Side-chain swaps in a minibinder for 6-carboxy-5,6,7,8-tetrahydropterin synthase

The target is 6-carboxy-5,6,7,8-tetrahydropterin synthase, an enzyme of the pathway that makes the modified tRNA nucleoside queuosine. The site considered here spans strands and neighbouring loops, where small residues lie among histidines, charged groups and a few larger hydrophobic side chains.

The target sequence is: MWELTKSFHFEAAHSLKGTTLGENSEEIHGHSFRAEVTIRGMPDPATGMVMDLGLLERKIADVRKALDHKFLNKIEAIGLPTLENLSRYIWDSVQGAGDVTRVSVHRDSCGESCTYFGPQSK

The starting binder, 84 residues long, is: SNNRRRAKRVRMLNLFTGDLLEDVILDIPESELEAAIKRLVEKYGAKGGVKVNFDPDVAVASFRDEKGELQVFIFPIEFLDENQ

A model of the two together, with the target as the first chain:
Amino acid sequence: MWELTKSFHFEAAHSLKGTTLGENSEEIHGHSFRAEVTIRGMPDPATGMVMDLGLLERKIADVRKALDHKFLNKIEAIGLPTLENLSRYIWDSVQGAGDVTRVSVHRDSCGESCTYFGPQSK
Amino acid sequence: SNNRRRAKRVRMLNLFTGDLLEDVILDIPESELEAAIKRLVEKYGAKGGVKVNFDPDVAVASFRDEKGELQVFIFPIEFLDENQ
């Protein structure tokens, strides 16, 4: 069993104390984020590859465009823009691109990250 | 240290509308970015009280304009890659 990981970066702003439009701008912070999407599978004997990553690359480009340079609190599908909700949002956005087993979102400047493994069967 | 990086491009976007307001080609040390950002926002009604946060390749600046309205701008920053 093999895993393949594709990563991407985006810069976005968020507030964890809710939307602060017109109230307290000090609660809105910008961050550089790094996300990782991991797929799992067995290599095809004919190609030596688990999969052609082109579909994953397209889905990643789409989700990056939706997040990059944005105020994350205005993206309702995320909910409160925590690392947990970002990782789930990206997970949902890349479904159908192979057997995605986890998505992580990182703030490397402060060493924080969250990994989402998808819905639990239990 | 981040002081060793040189910024080559800074964009300024209105965070809430997404409008691209400025796209500046430059060659300045990272340590001079805050001053450059404050100069950019002066054209948009900032007088003083501009707050700038960085992390690490993006800044967010906020201030109250001449009408007392909150302005929040996001600044994606491109740095020169001095390692090949």

All structures and changes in binding described here are computed predictions, with none measured at the bench.

The binder meets the site mainly through three strands. On its third strand, K51, N53 and D55 face target E26, H29 and H31, respectively. Its fourth sets V58 and V60 against target G30, and its fifth brings V72 to target I28 and I74 to target A12 and H69. A binder loop adds L15 and F16, both against target F71. Each mutant is built on the running best, initially this design, and compared with it.

The first mutant combines V to N at position 58 with R to H at position 64, for a large predicted loss. Binder V58 had rested against target E11, G30 and H31, while R64, on the same strand, only grazed target G22 and E23. Burying a polar amide in place of valine may be costly, but the mutant has no reliably modelled placement in which to check this.

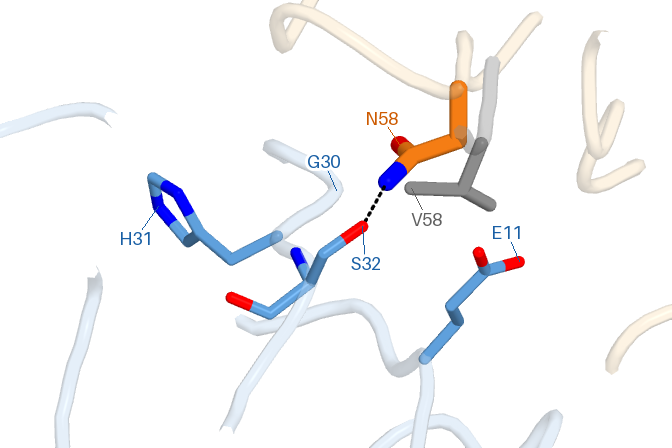
V to N at position 58, with the old side chain gray, the new one orange, and target E11, G30, H31 and S32 blue. Dashes in these pictures mark polar contacts in a single prediction; the discussion ignores those that don't recur across predictions.

Swapping R to P at position 64 and I to V at position 74 is predicted to weaken binding greatly. Again the binder's placement is uncertain. Proline lacks the backbone NH used in strand pairing, and valine offers less surface to target A12 and H69, so either swap could be responsible.

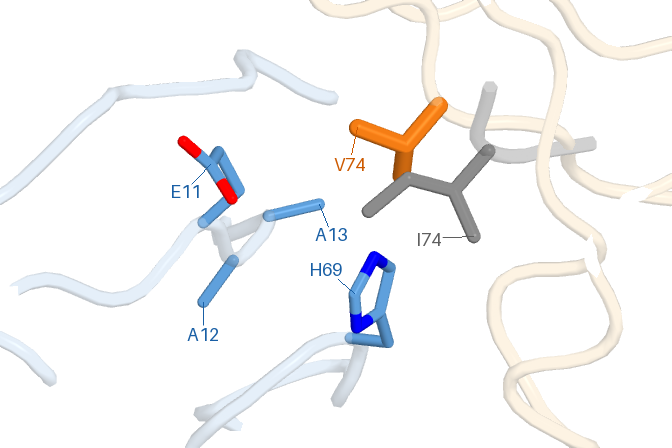
I to V at position 74, beside target E11, A12, A13 and H69.

L to A at position 15 brings a large predicted gain and becomes the running best. In this binder loop, leucine touched target A13 and F71. Alanine keeps the F71 contact and adds a hydrogen bond between its own backbone and that of F71, suggesting that a smaller side chain lets the loop settle closer. Binder L13 now reaches target H69, and binder V60 reaches target A13 and H29, although binder D55 gives up its bonds to target S32 and R107.

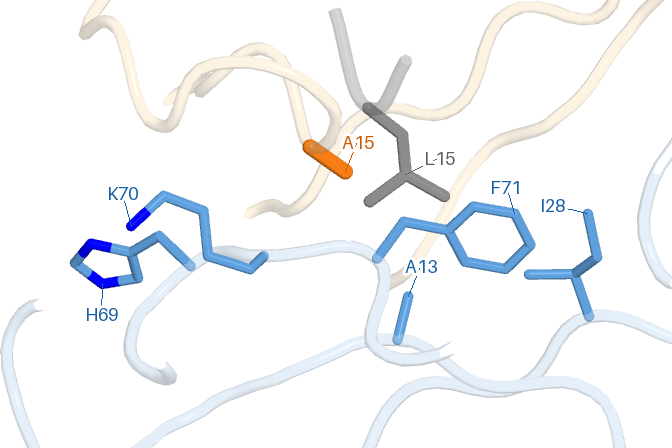
L to A at position 15, with target A13, H69, K70 and F71.

The next mutant, R to T at position 64 with V to I at position 72, is predicted to strengthen binding, and both swaps are carried forward. Binder T64 makes no consistent contact with the target. Binder I72, one carbon larger than valine, keeps target I28 and also reaches F71. Bridging these hydrophobic residues is a plausible source of the gain, though neither swap is tested alone.

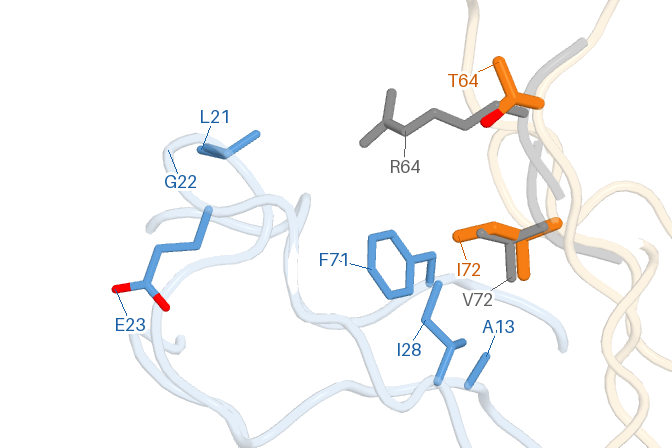
V to I at position 72 and R to T at position 64, with target G22, E23, I28 and F71.

Together, G to Y at position 18 and V to A at position 60 are predicted to be very damaging. The loop tyrosine leans on target K70, which glycine scarcely reached. However, binder V60 covered target A13, H29 and G30, and alanine retains only H29. Binder A15 and I74 also lose their packing against target F71 and K70, respectively. An underfilled interface, a disturbed loop or both may be to blame.

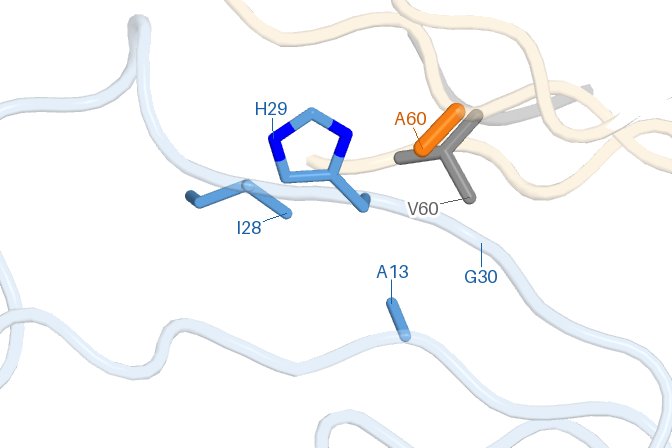
V to A at position 60, facing target A13, I28, H29 and G30.

N to H at position 53 is predicted to be tolerated, with little change either way, and the running best stands. Both side chains lie against target H29. Histidine drops asparagine's hydrogen bond to the backbone of target I28, while binder L70 picks up target L21, so that bond appears dispensable or easily offset.

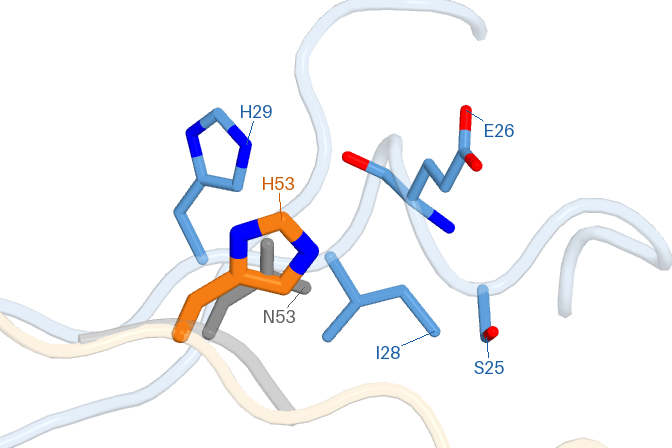
N to H at position 53, near target S25, E26, I28 and H29.

Pairing F to H at position 16 with V to T at position 60 gives a predicted loss. Binder F16 lay against target F71 and K74, which the more polar histidine only brushes. Threonine resembles valine in shape, but here it trades packing with target A13, H29 and G30 for a hydrogen bond to the backbone of target I28. Binder D55 also loses its hydrogen bond to target H31. The new bond apparently cannot repay these losses.

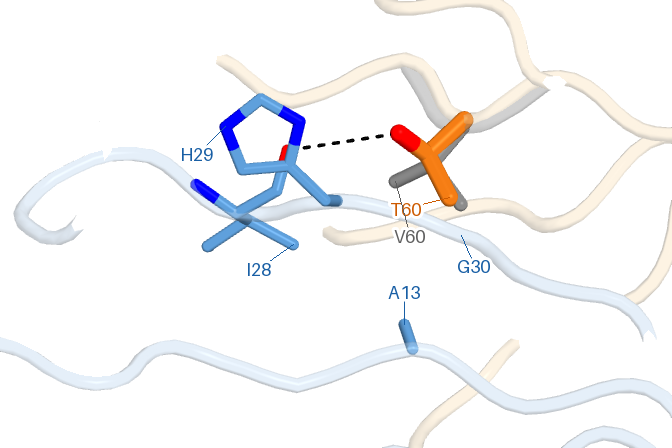
V to T at position 60, with target A13, I28, H29 and G30.

With T to D at position 17, predicted binding is essentially unchanged, and the swap is not kept. Either loop residue only skims target K70. A negative charge near lysine might seem useful, but no salt bridge forms in the model.

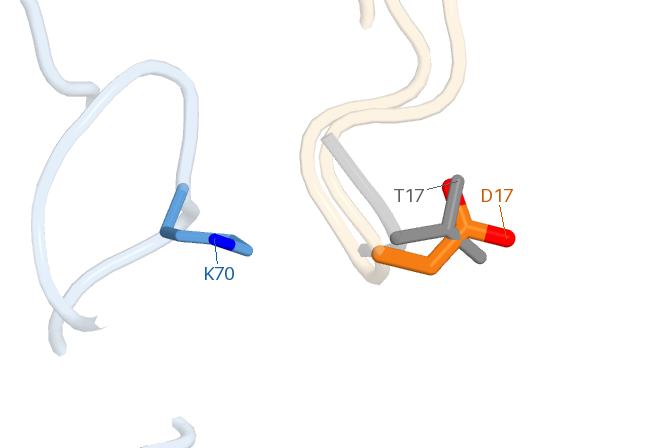
T to D at position 17, near target K70.

L to Y at position 70 and P to T at position 76, both on the fifth strand, produce a large predicted loss. Tyrosine keeps leucine's contact with target I28 and hydrogen-bonds to the backbone of target S25. Threonine replaces proline's packing against target E11 with hydrogen bonds to E11 and H69. These contacts do not explain the loss, though polar groups must shed water to pair, so extra hydrogen bonds need not help.

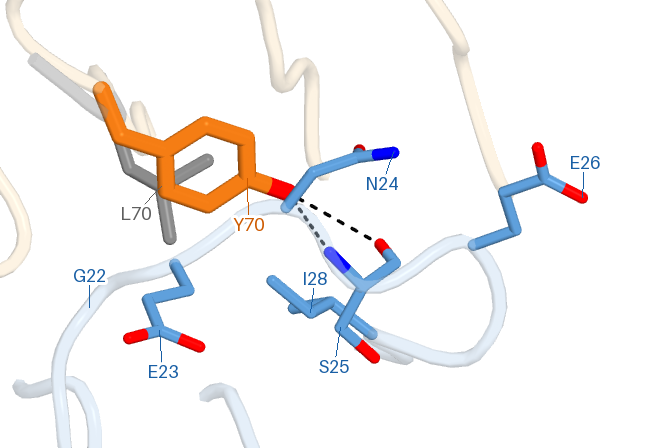
L to Y at position 70, alongside target G22, S25, E26 and I28.

A mutant with L to F at position 13 and N to Y at position 53 is predicted to be advantageous and becomes the running best. Binder F13, on the first strand, meets target H69 as leucine did. Binder Y53 gives up the hydrogen bond to target I28 but spreads across target H29, G30 and H31. Flat aromatic rings plausibly suit these histidine-bearing surfaces, although their contributions cannot be separated.

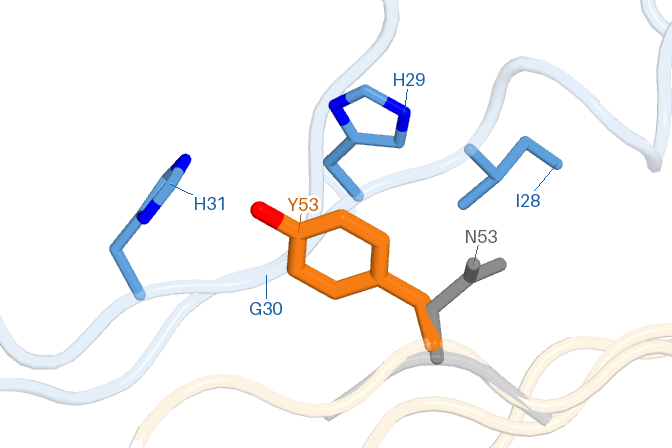
N to Y at position 53, with target I28, H29, G30 and H31.

Changing A to S at position 15 and V to W at position 58 is predicted to weaken binding sharply. Serine preserves the backbone bond to target F71 and adds contact with K70. Tryptophan keeps valine's partners, target E11 and H31, and extends to A12, G30 and S32. Meanwhile binder D55 loses its hydrogen bonds to target H31 and S109, and binder P56 leaves S109. The bulky ring may win its contacts by pushing its neighbours away.

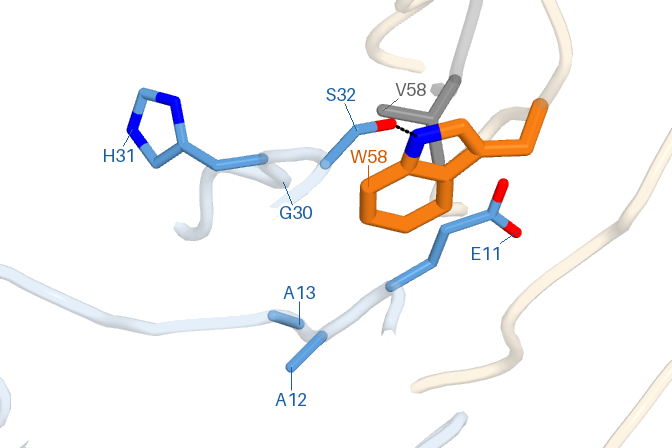
V to W at position 58, among target E11, A12, G30, H31 and S32.

For F to Q at position 13 with I to L at position 72, the prediction is a large loss. Glutamine still touches target H69 and adds a hydrogen bond to it, and leucine still spans target I28 and F71. Binder A15 loses its packing against target F71, but the contacts otherwise offer little explanation. The missing ring or leucine's different branching may matter.

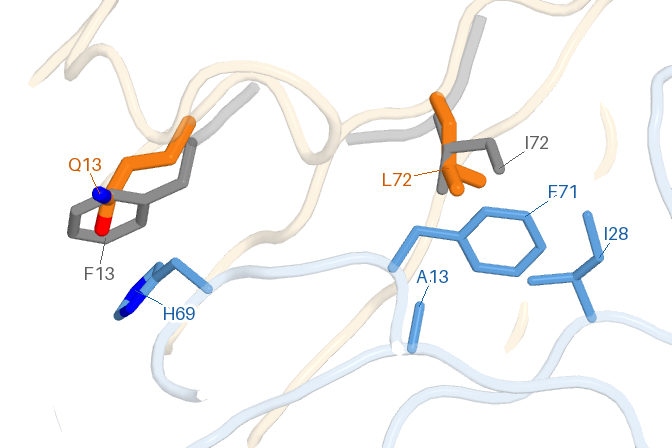
I to L at position 72 and F to Q at position 13, with target A13, I28, H69 and F71.

Y to S at position 53, combined with I to F at position 72, is predicted to be highly damaging. The binder sits differently on the target: its residue 53 leaves target H29, G30 and H31 for H69, and its residue 72 leaves target I28 and F71 for E11, A12, G30 and H69. Shrinking one side chain while enlarging the other seems to undo the original fit.

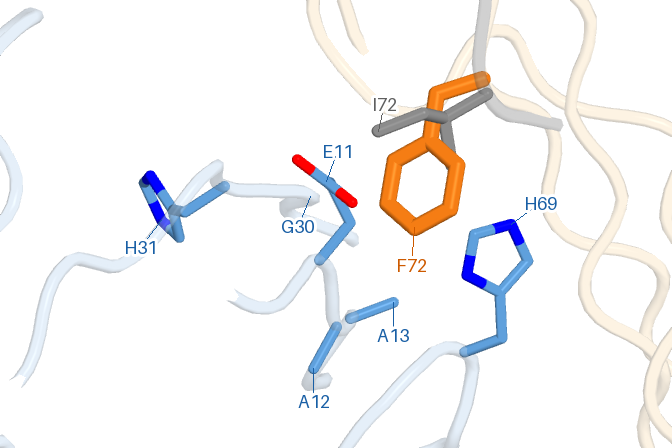
I to F at position 72, with the old binder laid onto the new pose beside target E11, A12, G30 and H69.

K to H at position 51 makes no appreciable difference to predicted binding, so lysine stays. Histidine remains against target E26 without lysine's salt bridge. That charge pair probably contributes little, as is common when water can compete for both partners.

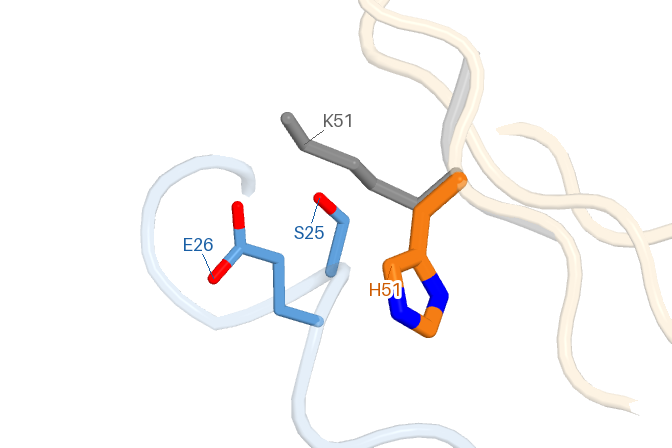
K to H at position 51, next to target S25 and E26.

Swapping P to T at position 56 and I to W at position 72 leads to a large predicted loss. Tryptophan still contacts target I28 and F71, but the binder shifts. Its L70 parts from target L21 and I28, its S62 loses a hydrogen bond to the backbone of target S25, and its T56 hardly reaches target S109, where proline had rested. Tryptophan may act as a wedge, and removing proline may loosen the loop.

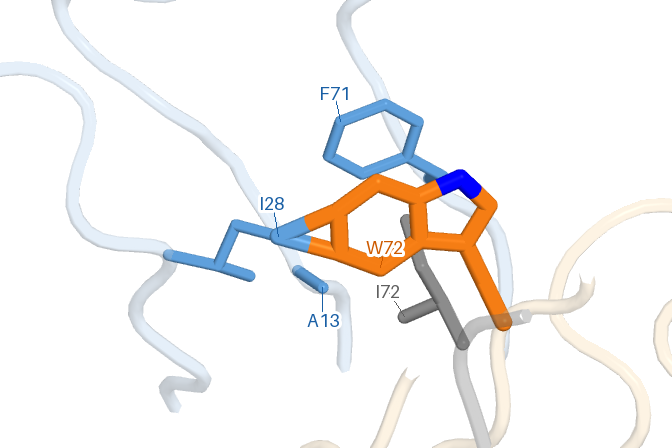
I to W at position 72, with target A13, I28 and F71.

G to R at position 18 is predicted to weaken binding. Glycine made only glancing contact with target H69 and K70, whereas arginine lies along both and reaches target K65, hydrogen-bonding to its backbone. Elsewhere binder D55 loses its hydrogen bond to target H31, and binder L70 loses target L21. The loop may need glycine's backbone freedom, or a positive charge may sit poorly near the target's lysines.

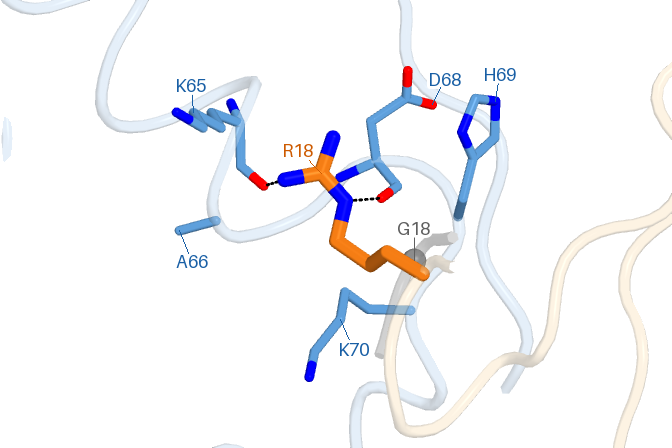
G to R at position 18, near target K65, H69 and K70.

The mutant carrying A to W at position 15 and I to K at position 74 shows a large predicted loss. Tryptophan reaches across target E11, A12, A13, G30 and H69, but the backbone bond to target F71 is gone. Lysine forms a salt bridge with target E11 in place of isoleucine's packing against A12, A13, H69 and K70. The binder shifts, with its F13, F16 and K51 losing contacts, perhaps to accommodate both the bulk and the charge.

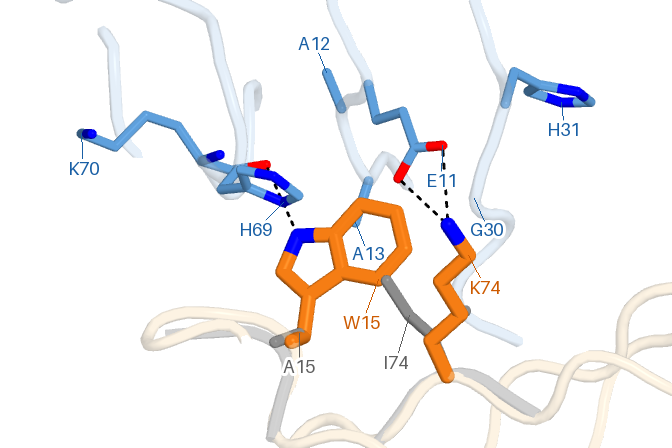
A to W at position 15 and I to K at position 74, with the old binder laid onto the new pose beside target E11, A12, A13 and H69.

D to T at position 55 together with I to E at position 72 is predicted to be severely damaging. No dependable bound arrangement emerges, so only the old contacts offer clues. Threonine may fail to reproduce aspartate's hydrogen bonds to target H31 and S109, and glutamate would put a charge against hydrophobic target I28 and F71.

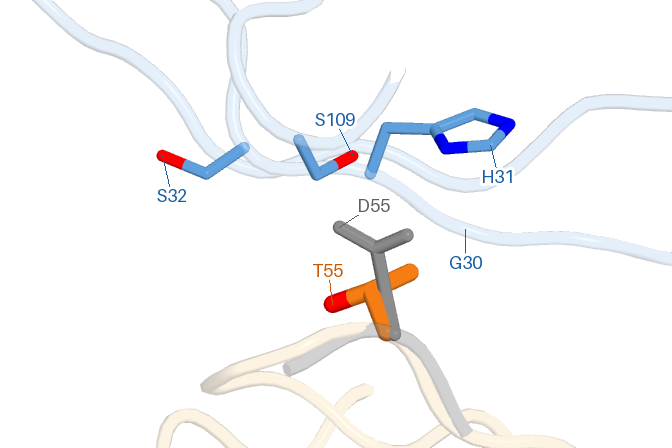
D to T at position 55, with the mutant laid onto the earlier design's pose near target G30, H31, S32 and S109.

The best design overall carries L to F at position 13, L to A at position 15, N to Y at position 53, R to T at position 64 and V to I at position 72. It shows a large predicted gain over the start, and its interface is modelled with confidence.

Its sequence is: SNNRRRAKRVRMFNAFTGDLLEDVILDIPESELEAAIKRLVEKYGAKGGVKVYFDPDVAVASFTDEKGELQIFIFPIEFLDENQ

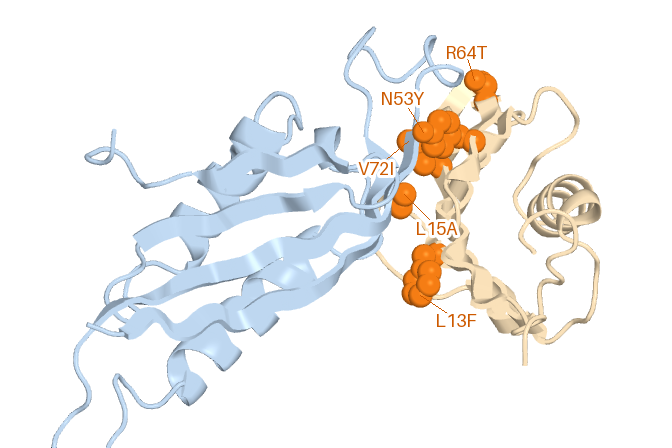
The whole final complex, with the target pale blue, the binder pale orange and the side chains that differ from the start as orange spheres.

Against this target, the predictions favor a centre of medium-sized, branched hydrophobic side chains: binder V58 against target E11 and H31, V60 against target A13, I72 across target I28 and F71, and I74 against target A12, A13, H69 and K70. The clearest single preference is for alanine over leucine at binder position 15, where the backbone bonds to target F71. Around this centre, the favored binder has aromatic rings, with F13 on target H69, F16 on target F71 and K74, and Y53 along target H29 to H31. It also keeps D55 hydrogen-bonded to target H31 and S109, and retains glycine at position 18. Most of these preferences rest on paired swaps and are correspondingly less certain.

Binder positions 17 and 51 appear more forgiving. The predictions disfavor mutants that put large rings, polar groups or charges at binder positions 58 and 72, or that shorten the side chains at 60 and 74 or make them polar, even when new contacts appear in exchange.